# Reshaping an antibody Fv against a GIY-YIG nuclease family protein

A tyrosine on one of the target's strands meets residues from CDR-H1, CDR-H2 and CDR-H3 of the starting antibody. Around it lie further strands and a helical surface bearing arginines. The target is a GIY-YIG nuclease family protein from the FCB group, possibly a single domain of it. All complexes here are modeled, and the binding outcomes drawn from them are predictions, not measurements.

Target: MYFTYILYSKTIDRYYIGYTSDLSKRLEKNNNGNSRSTRSGIPWDIVYYEEYELKTEALARERAIKKRNQESTLNA

Starting Fv: VH: QVQLVQSGAEVRKPGASVKVSCKASGDTSTDRHLSWVRQAPGQGLEWMGSIIERFDAIAYAQKFQGRVTITADESTSTAYMELSSLRSEDTAIYYCARGLIGHNALDSWGKGTLVTVSS VL: DIQMTQSPSTLSASIGDRVTITCRASEGISNKLAWYQQKPGKAPKLLIYKASNLASGAPSRFSGSGSGTDFTLTISSLQPDDFATYYCQQGLSTRLTFGGGTKLEIK

Here is the predicted structure of the unmutated complex.
Amino acid sequence: MYFTYILYSKTIDRYYIGYTSDLSKRLEKNNNGNSRSTRSGIPWDIVYYEEYELKTEALARERAIKKRNQESTLNA
Amino acid sequence: QVQLVQSGAEVRKPGASVKVSCKASGDTSTDRHLSWVRQAPGQGLEWMGSIIERFDAIAYAQKFQGRVTITADESTSTAYMELSSLRSEDTAIYYCARGLIGHNALDSWGKGTLVTVSS
Amino acid sequence: DIQMTQSPSTLSASIGDRVTITCRASEGISNKLAWYQQKPGKAPKLLIYKASNLASGAPSRFSGSGSGTDFTLTISSLQPDDFATYYCQQGLSTRLTFGGGTKLEIK
Repeated sequence: MYFTYILYSKTIDRYYIGYTSDLSKRLEKNNNGNSRSTRSGIPWDIVYYEEYELKTEALARERAIKKRNQESTLNA
Repeated sequence: QVQLVQSGAEVRKPGASVKVSCKASGDTSTDRHLSWVRQAPGQGLEWMGSIIERFDAIAYAQKFQGRVTITADESTSTAYMELSSLRSEDTAIYYCARGLIGHNALDSWGKGTLVTVSS
Repeated sequence: DIQMTQSPSTLSASIGDRVTITCRASEGISNKLAWYQQKPGKAPKLLIYKASNLASGAPSRFSGSGSGTDFTLTISSLQPDDFATYYCQQGLSTRLTFGGGTKLEIK
């Protein structure tokens, strides 16, 4: 099983979009400072996840969400 | 601040589909999610699904997976919930409700749409 | 999904009483717990968010406490307007779960 997820940081008012095969382990890593891309925004709250059987489905969904996040930021 | 206006009551036969609308008005500048929650007569609140409209990120309760479809039309500030293959047990009031992303408390509720499924 | 166990299911109390309602999550939800009040024929109304924050327009006699898995709603001095059904709701993500409800009745 694979997960597409969205995190939110109130600290920097930012969303982070990713995918993983282990959602609990990924959240722990992002909040422990063990991920460079999310370190500045600790603490992170998970606000969305959806489960997929195929890695390619989760990756495709991650890319689609990232594109919408970029579009929303520019339009805001 | 946000007002949610739902479509009117519906009557359906078993096996049919129903589509309920929820139009938002007021403050649209805040990141929010929309949830669909139903309540059968004399029963508790039951979450059906949610959408984060900014991302088109949708989650469905497992009980309704495959029967429920949640969509949103940003141009009209209207969200929709469609429930297919209706059964008598689906007779309920269907609420839309909005909350802030993060703690996901539902601070604005529609008045509800009664859906009656009877033969 | 996270299960929410709410107790009691029915509570009889008198005006002026201190009332306590509890809610337990099947796994940790941090402080992502909300309380709602619902009167017959009406939509639910938010009372408490993030476990302990009083919602706008909610009376100050309502308070919430707890973190992790165990949460409490307290009404310090019951008023006639408080006879209603109360629900807890976890919101760790947009995948929500409600407790079964507590019907608060006049003794």

Numbering is sequential along each chain. Antibody residues are marked VH or VL, and unmarked residues belong to the target. Each candidate is built from and compared with the parent, the best design so far.

Initially, VH Asp31, Arg54, Phe55 and Ile101 surround that tyrosine, Tyr15. CDR-H2 also reaches the helical residues from Arg61 to Thr73, while CDR-L1 and CDR-L3 meet the strand running from Asp45 to Tyr49.

## Candidate 1

Introduced into the parent, VH Glu53→Gln produces no net change in predicted binding. This CDR-H2 residue hydrogen-bonds to Arg68 through its backbone, which glutamine does equally well, so the charge appears dispensable. The parent stays.

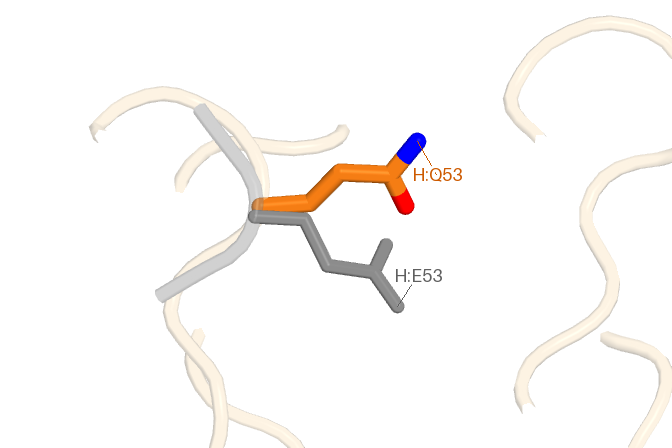
VH Glu53→Gln, old side chain gray and new orange, with no target residue (blue in other close-ups) near enough to draw. Each close-up shows one of several predicted models, with close polar atoms joined by dashes; some don't hold up in repeat predictions, and the text doesn't count them.

## Candidate 2

The VH Ala59→Phe variant's affinity is estimated to be lower than the parent's. The CDR-H2 alanine only grazes Tyr48, and with phenylalanine the complex cannot be modeled reliably. The ring may be too bulky here, and the mutation is dropped.

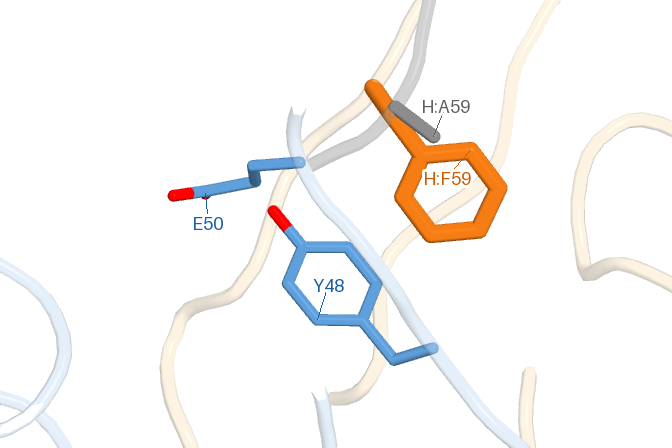
VH Ala59→Phe beside target Tyr48 and Glu50.

## Candidate 3

Binding-wise, the VH Glu53→Gln + VH Asp56→Gly + VH Ala57→Val + VL Thr94→Ser variant is predicted to be improved. In CDR-H2, VH Val57 keeps alanine's contact with Tyr48 and adds Ile65, while VH Gly56 largely releases Arg61 and Arg68. In CDR-L3, VL Ser94 trades threonine's hydrogen bonds with Val47 for packing against Tyr48. VH Phe55 also reaches Ile17, although VH Ile58 loses its backbone bond to Tyr48.

Better hydrophobic packing plausibly outweighs the lost bonds. The glutamine was neutral alone, and the other mutations cannot be separated. This becomes the parent.

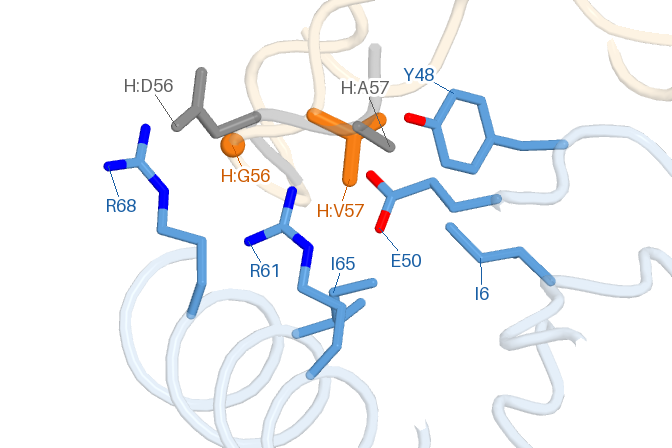
VH Ala57→Val and VH Asp56→Gly near target Tyr48, Arg61, Ile65 and Arg68.

## Candidate 4

VL Lys32→Tyr + VL Leu92→Phe produces a predicted gain in binding. In CDR-L1, lysine's salt bridge to Asp45 gives way to a tyrosine that lies against Asp45 and Ile46, hydrogen-bonding to the former and to the latter's backbone. In CDR-L3, leucine only brushed Tyr49, whereas phenylalanine rests against both it and Ile46. VH Ile58 regains its bond to Tyr48, and VL Ser94 bonds to the Tyr49 backbone.

The broad rings seem to suit this partly hydrophobic strand, though neither is tested alone. Both are carried forward.

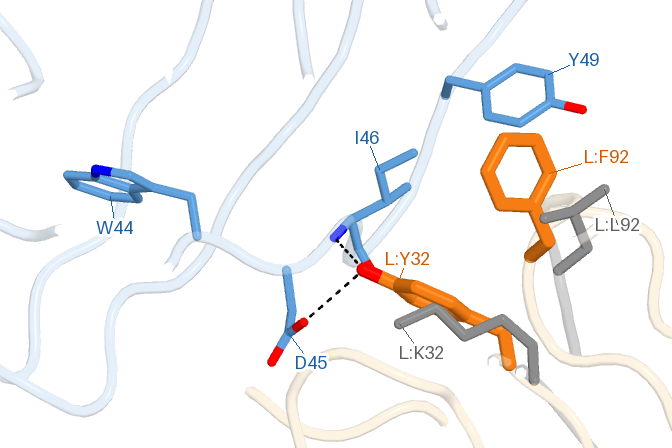
VL Lys32→Tyr and VL Leu92→Phe with target Trp44, Asp45, Ile46 and Tyr49.

## Candidate 5

Affinity for the VH Gly56→Phe + VH Val57→Ser + VH Gly102→Ser + VL Phe92→Ser variant is estimated to be far below the parent's. No dependable arrangement emerges, so explanations are tentative. The set removes hydrophobic side chains that met Tyr48, Ile65, Ile46 and Tyr49, and replaces glycines that may allow close approach. It is discarded.

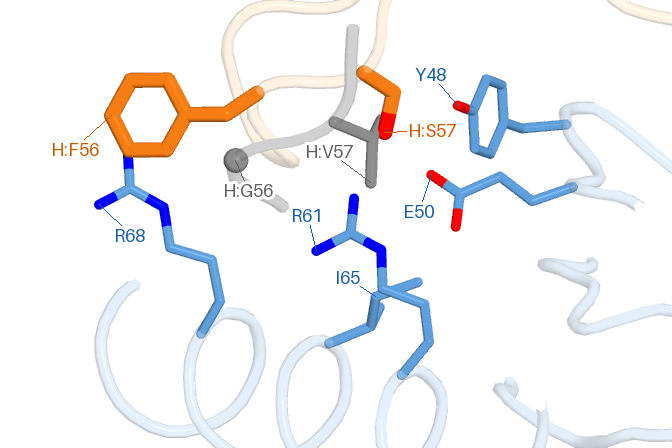
VH Val57→Ser and VH Gly56→Phe near target Tyr48, Arg61, Ile65 and Arg68.

## Candidate 6

With VH Asp107→Ala, modeled binding is improved. Neither side chain at this CDR-H3 position makes lasting contact with the target. In CDR-H1, however, VH Asp31 gains a backbone hydrogen bond to Tyr15, and VH His33 settles against Val47. The effect is presumably indirect, perhaps through loop positioning. This is the new parent.

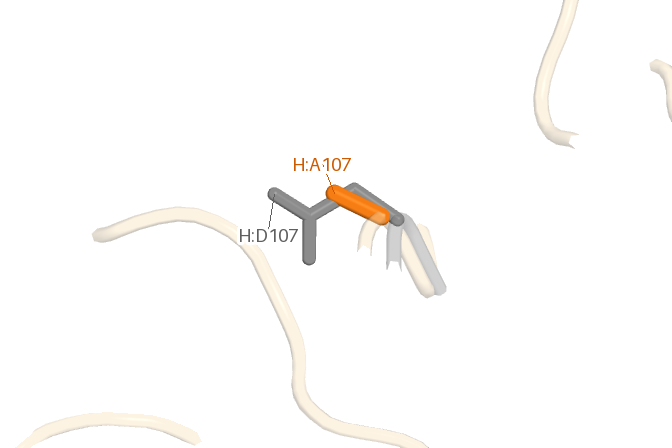
VH Asp107→Ala, with no target residue close enough to show.

## Candidate 7

Introduced into the parent, VL Tyr32→Leu + VL Ser94→Lys produces a predicted loss in binding. Leucine has no hydroxyl to bond with Asp45 or the Ile46 backbone, and only skims Ile46. Lysine still meets Tyr48 but lacks serine's bond to the Tyr49 backbone, and VH Ile58 loses its bond to Tyr48. Weaker polar anchoring along this strand is the likely cost, and the parent stands.

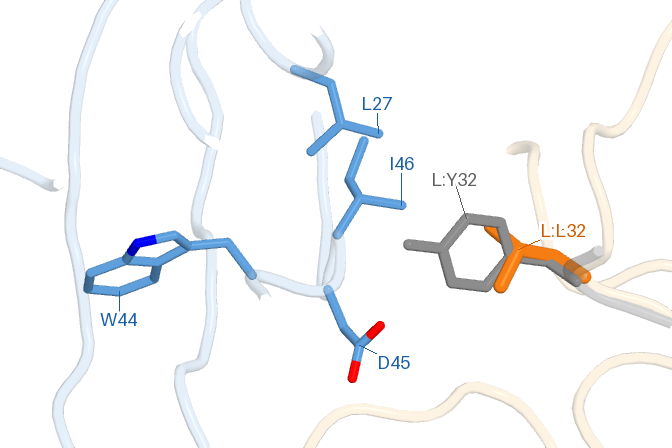
VL Tyr32→Leu near target Leu27, Trp44, Asp45 and Ile46.

## Candidate 8

The VH Asp31→Tyr + VH Val57→Tyr + VH Ala59→Tyr + VH Gly102→Tyr variant has a much lower estimated affinity than the parent. Several rings find partners: VH Tyr57 adds Arg61, VH Tyr59 meets Tyr48, and VH Tyr102 reaches Tyr8, Lys10 and Asp45. But VH Tyr31 gives up aspartate's hold on Tyr15, VH His33 leaves Val47, and VH Gln53 loses Arg68. The added bulk appears to displace established contacts, and none of it is kept.

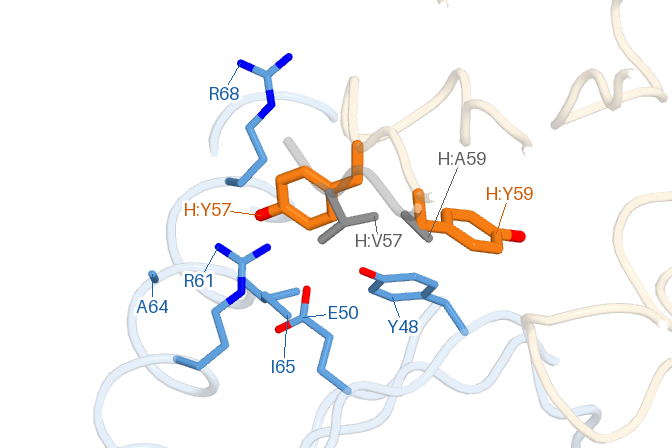
VH Val57→Tyr and VH Ala59→Tyr near target Tyr48, Glu50, Arg61 and Ile65.

## Candidate 9

Predicted binding of the VH Leu34→Ile variant is impaired. This CDR-H1 position has no stable target contact in either form, yet VH His33 loses Val47 and VH Asp31 loses its backbone bond to Tyr15, while VH Ile101 gains contact with that tyrosine. Branching nearer the backbone may shift the loop. Leucine stays.

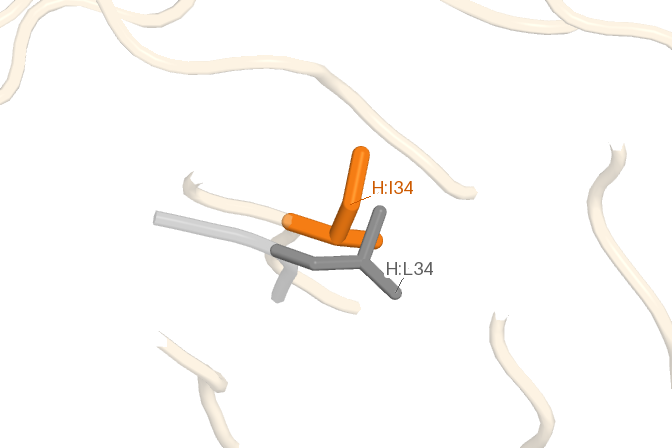
VH Leu34→Ile, too far from the target for its residues to appear.

## Candidate 10

VH Leu34→Ile + VH His103→Ser produces a loss in computed binding. The same CDR-H1 contacts disappear as with the isoleucine alone, which could account for the result. In CDR-H3, serine gives up histidine's faint contact with Asp45 and offers no rescue. The parent is retained.

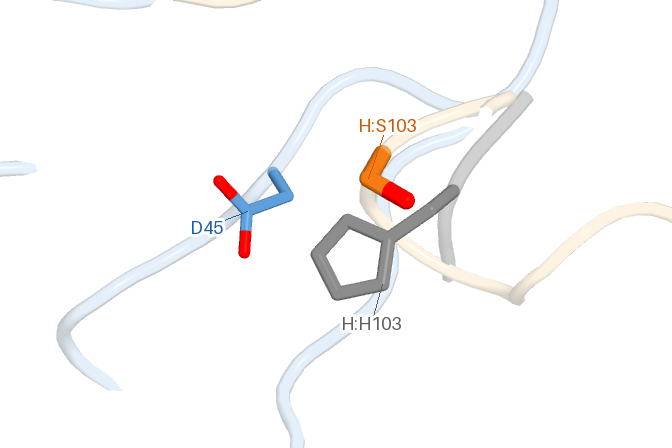
VH His103→Ser beside target Asp45.

## Candidate 11

The estimated affinity of the VH Asp31→Ile + VH Ile58→Arg + VH Ile101→Trp + VH His103→Asp variant falls far short of the parent's. VH Ile31 lets go of Tyr15, VH Arg58 lacks the backbone bond to Tyr48, and bonds from VH His33 and VH Gln53 vanish. VH Trp101 keeps Tyr8 and adds Lys10, while VH Asp103 merely brushes Val47. Even a new salt bridge from VH Arg32 to Asp13 apparently cannot offset the lost hydrogen bonds. The set is rejected.

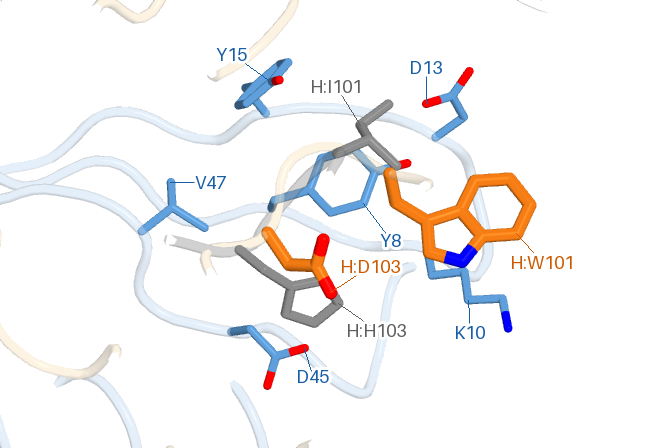
VH Ile101→Trp and VH His103→Asp near target Tyr8, Lys10, Asp45 and Val47.

## Candidate 12

Binding-wise, the VH Asn104→Gly variant is predicted to be impaired. Only a marginal contact with Val47 disappears, which hardly explains the result. Glycine may make CDR-H3 too flexible. Asparagine remains.

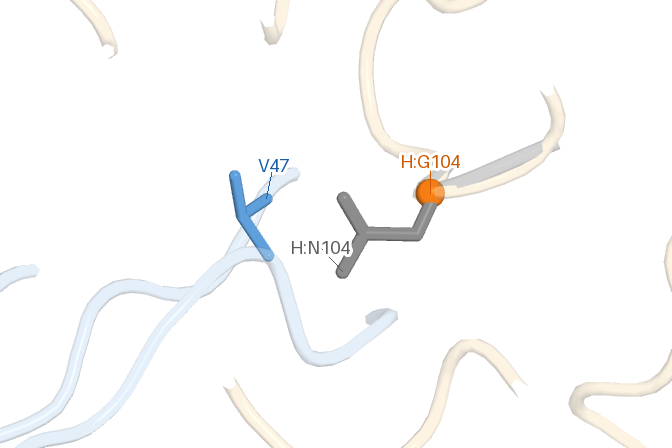
VH Asn104→Gly beside target Val47.

## Candidate 13

Introduced into the parent, VH Arg54→Lys + VH His103→Arg + VL Tyr32→Leu + VL Ser94→Ile produces a large predicted loss in binding. The Fv's placement is too uncertain to assign contacts. In the parent, VH Arg54 lies against Tyr15 and bonds to Asn69, and the replaced VL residues hydrogen-bond to the Asp45–Tyr49 strand. Disturbing both regions may be too much, and the parent stays.

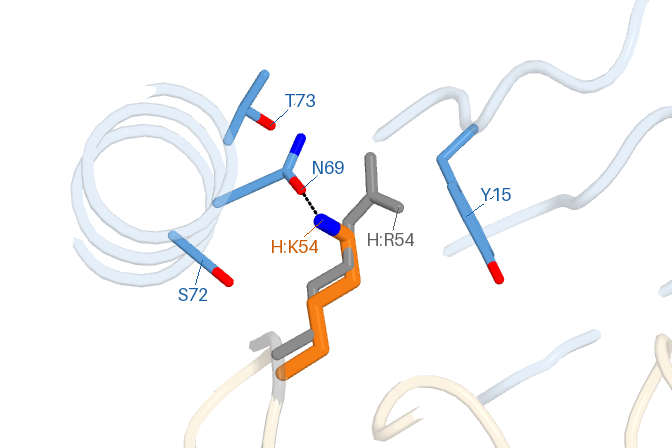
VH Arg54→Lys with target Tyr15, Asn69, Ser72 and Thr73.

## Candidate 14

The VH Arg54→Met + VH Ile101→Phe variant's affinity is estimated to be much lower than the parent's. Methionine preserves the Tyr15 contact and the backbone bond to Ser72, but not arginine's bond to Asn69. VH Phe101 adds Tyr15 to its Tyr8 contact, yet VH His33 loses Val47 and VH Phe55 loses Ile17. The missing polar group, the larger ring or both could be responsible. Neither is kept.

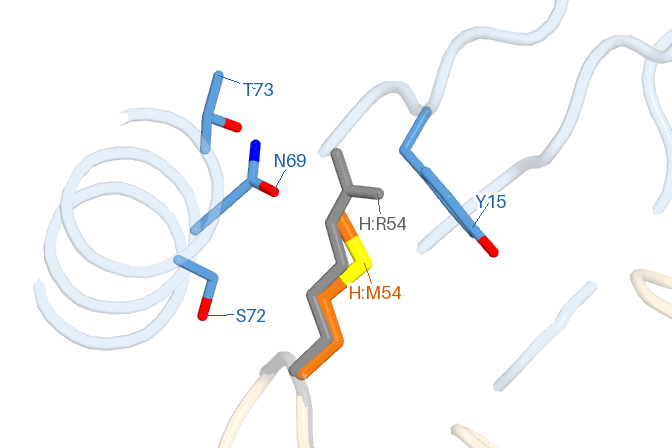
VH Arg54→Met with target Tyr15, Asn69, Ser72 and Thr73.

## Candidate 15

With VH Arg54→Leu + VH Gly56→Asn + VH Val57→Ile + VL Ser94→Lys, modeled binding is severely impaired. VH Leu54 meets Tyr15 and Ser72 but loses Asn69, VH Asn56 only grazes Arg68, and VH Ile57 keeps Tyr48 without Ile65. VL Lys94 again lacks the Tyr49 bond, and bonds from VH His33, Gln53 and Ile58 disappear. Gains elsewhere, including a backbone bond from VH His103 to Ile46, evidently do not compensate. The parent stands.

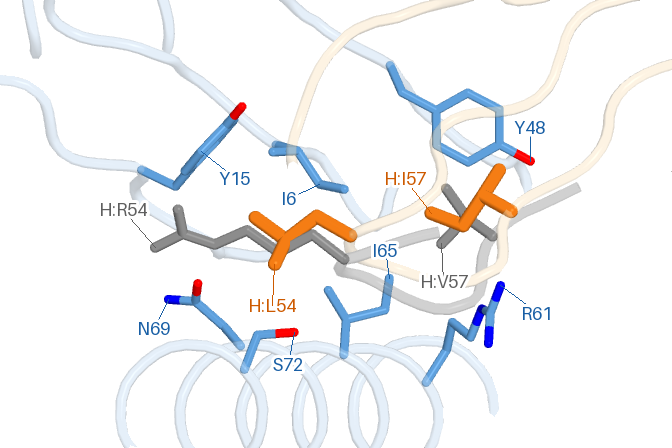
VH Arg54→Leu and VH Val57→Ile near target Tyr15, Tyr48, Ile65, Asn69 and Ser72.

## The resulting design

Candidate 6 is the best overall, with a confidently modeled interface and much stronger predicted binding than the starting Fv. It carries VH Glu53→Gln + VH Asp56→Gly + VH Ala57→Val + VH Asp107→Ala + VL Lys32→Tyr + VL Leu92→Phe + VL Thr94→Ser.

Final Fv: VH: QVQLVQSGAEVRKPGASVKVSCKASGDTSTDRHLSWVRQAPGQGLEWMGSIIQRFGVIAYAQKFQGRVTITADESTSTAYMELSSLRSEDTAIYYCARGLIGHNALASWGKGTLVTVSS VL: DIQMTQSPSTLSASIGDRVTITCRASEGISNYLAWYQQKPGKAPKLLIYKASNLASGAPSRFSGSGSGTDFTLTISSLQPDDFATYYCQQGFSSRLTFGGGTKLEIK

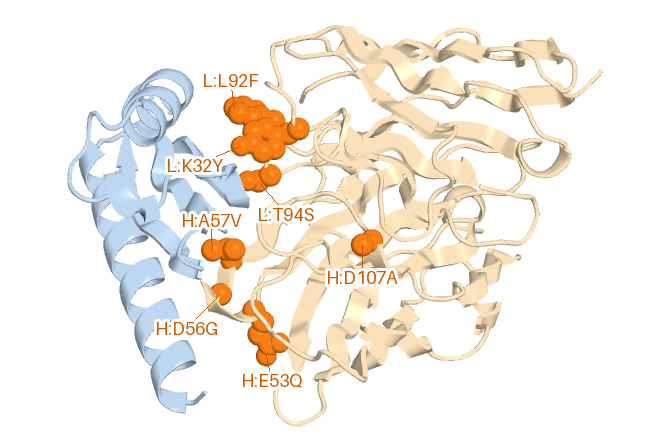
The final complex, target pale blue and Fv pale orange, with mutated side chains as orange spheres.

## What this target wants

Around Tyr15, the predictions favor side chains that both pack and hydrogen-bond: VH Asp31, and VH Arg54, which also reaches Asn69. They favor a hydrophobic patch beside these, with VH Phe55 (never varied) against Ile6, Tyr15, Ile17 and Ile65, and compact VH Val57 between Tyr48 and Ile65.

Along the Asp45–Tyr49 strand, they favor aromatics at VL 32 and VL 92, the former with a hydroxyl, and a small polar residue at VL 94. Hydrogen bonds from VH His33 and VH Ile58, and the salt bridge from VL Lys50 to Asp45, complete this edge. Away from the interface, they prefer VH Leu34 and VH Ala107.

They disfavor phenylalanine at VH 59 and glycine at VH 104. Replacing VH Asp31 or VH Arg54, or enlarging VH Gly56, Ile101 or Gly102, also looks risky, although that evidence comes only from combined mutations.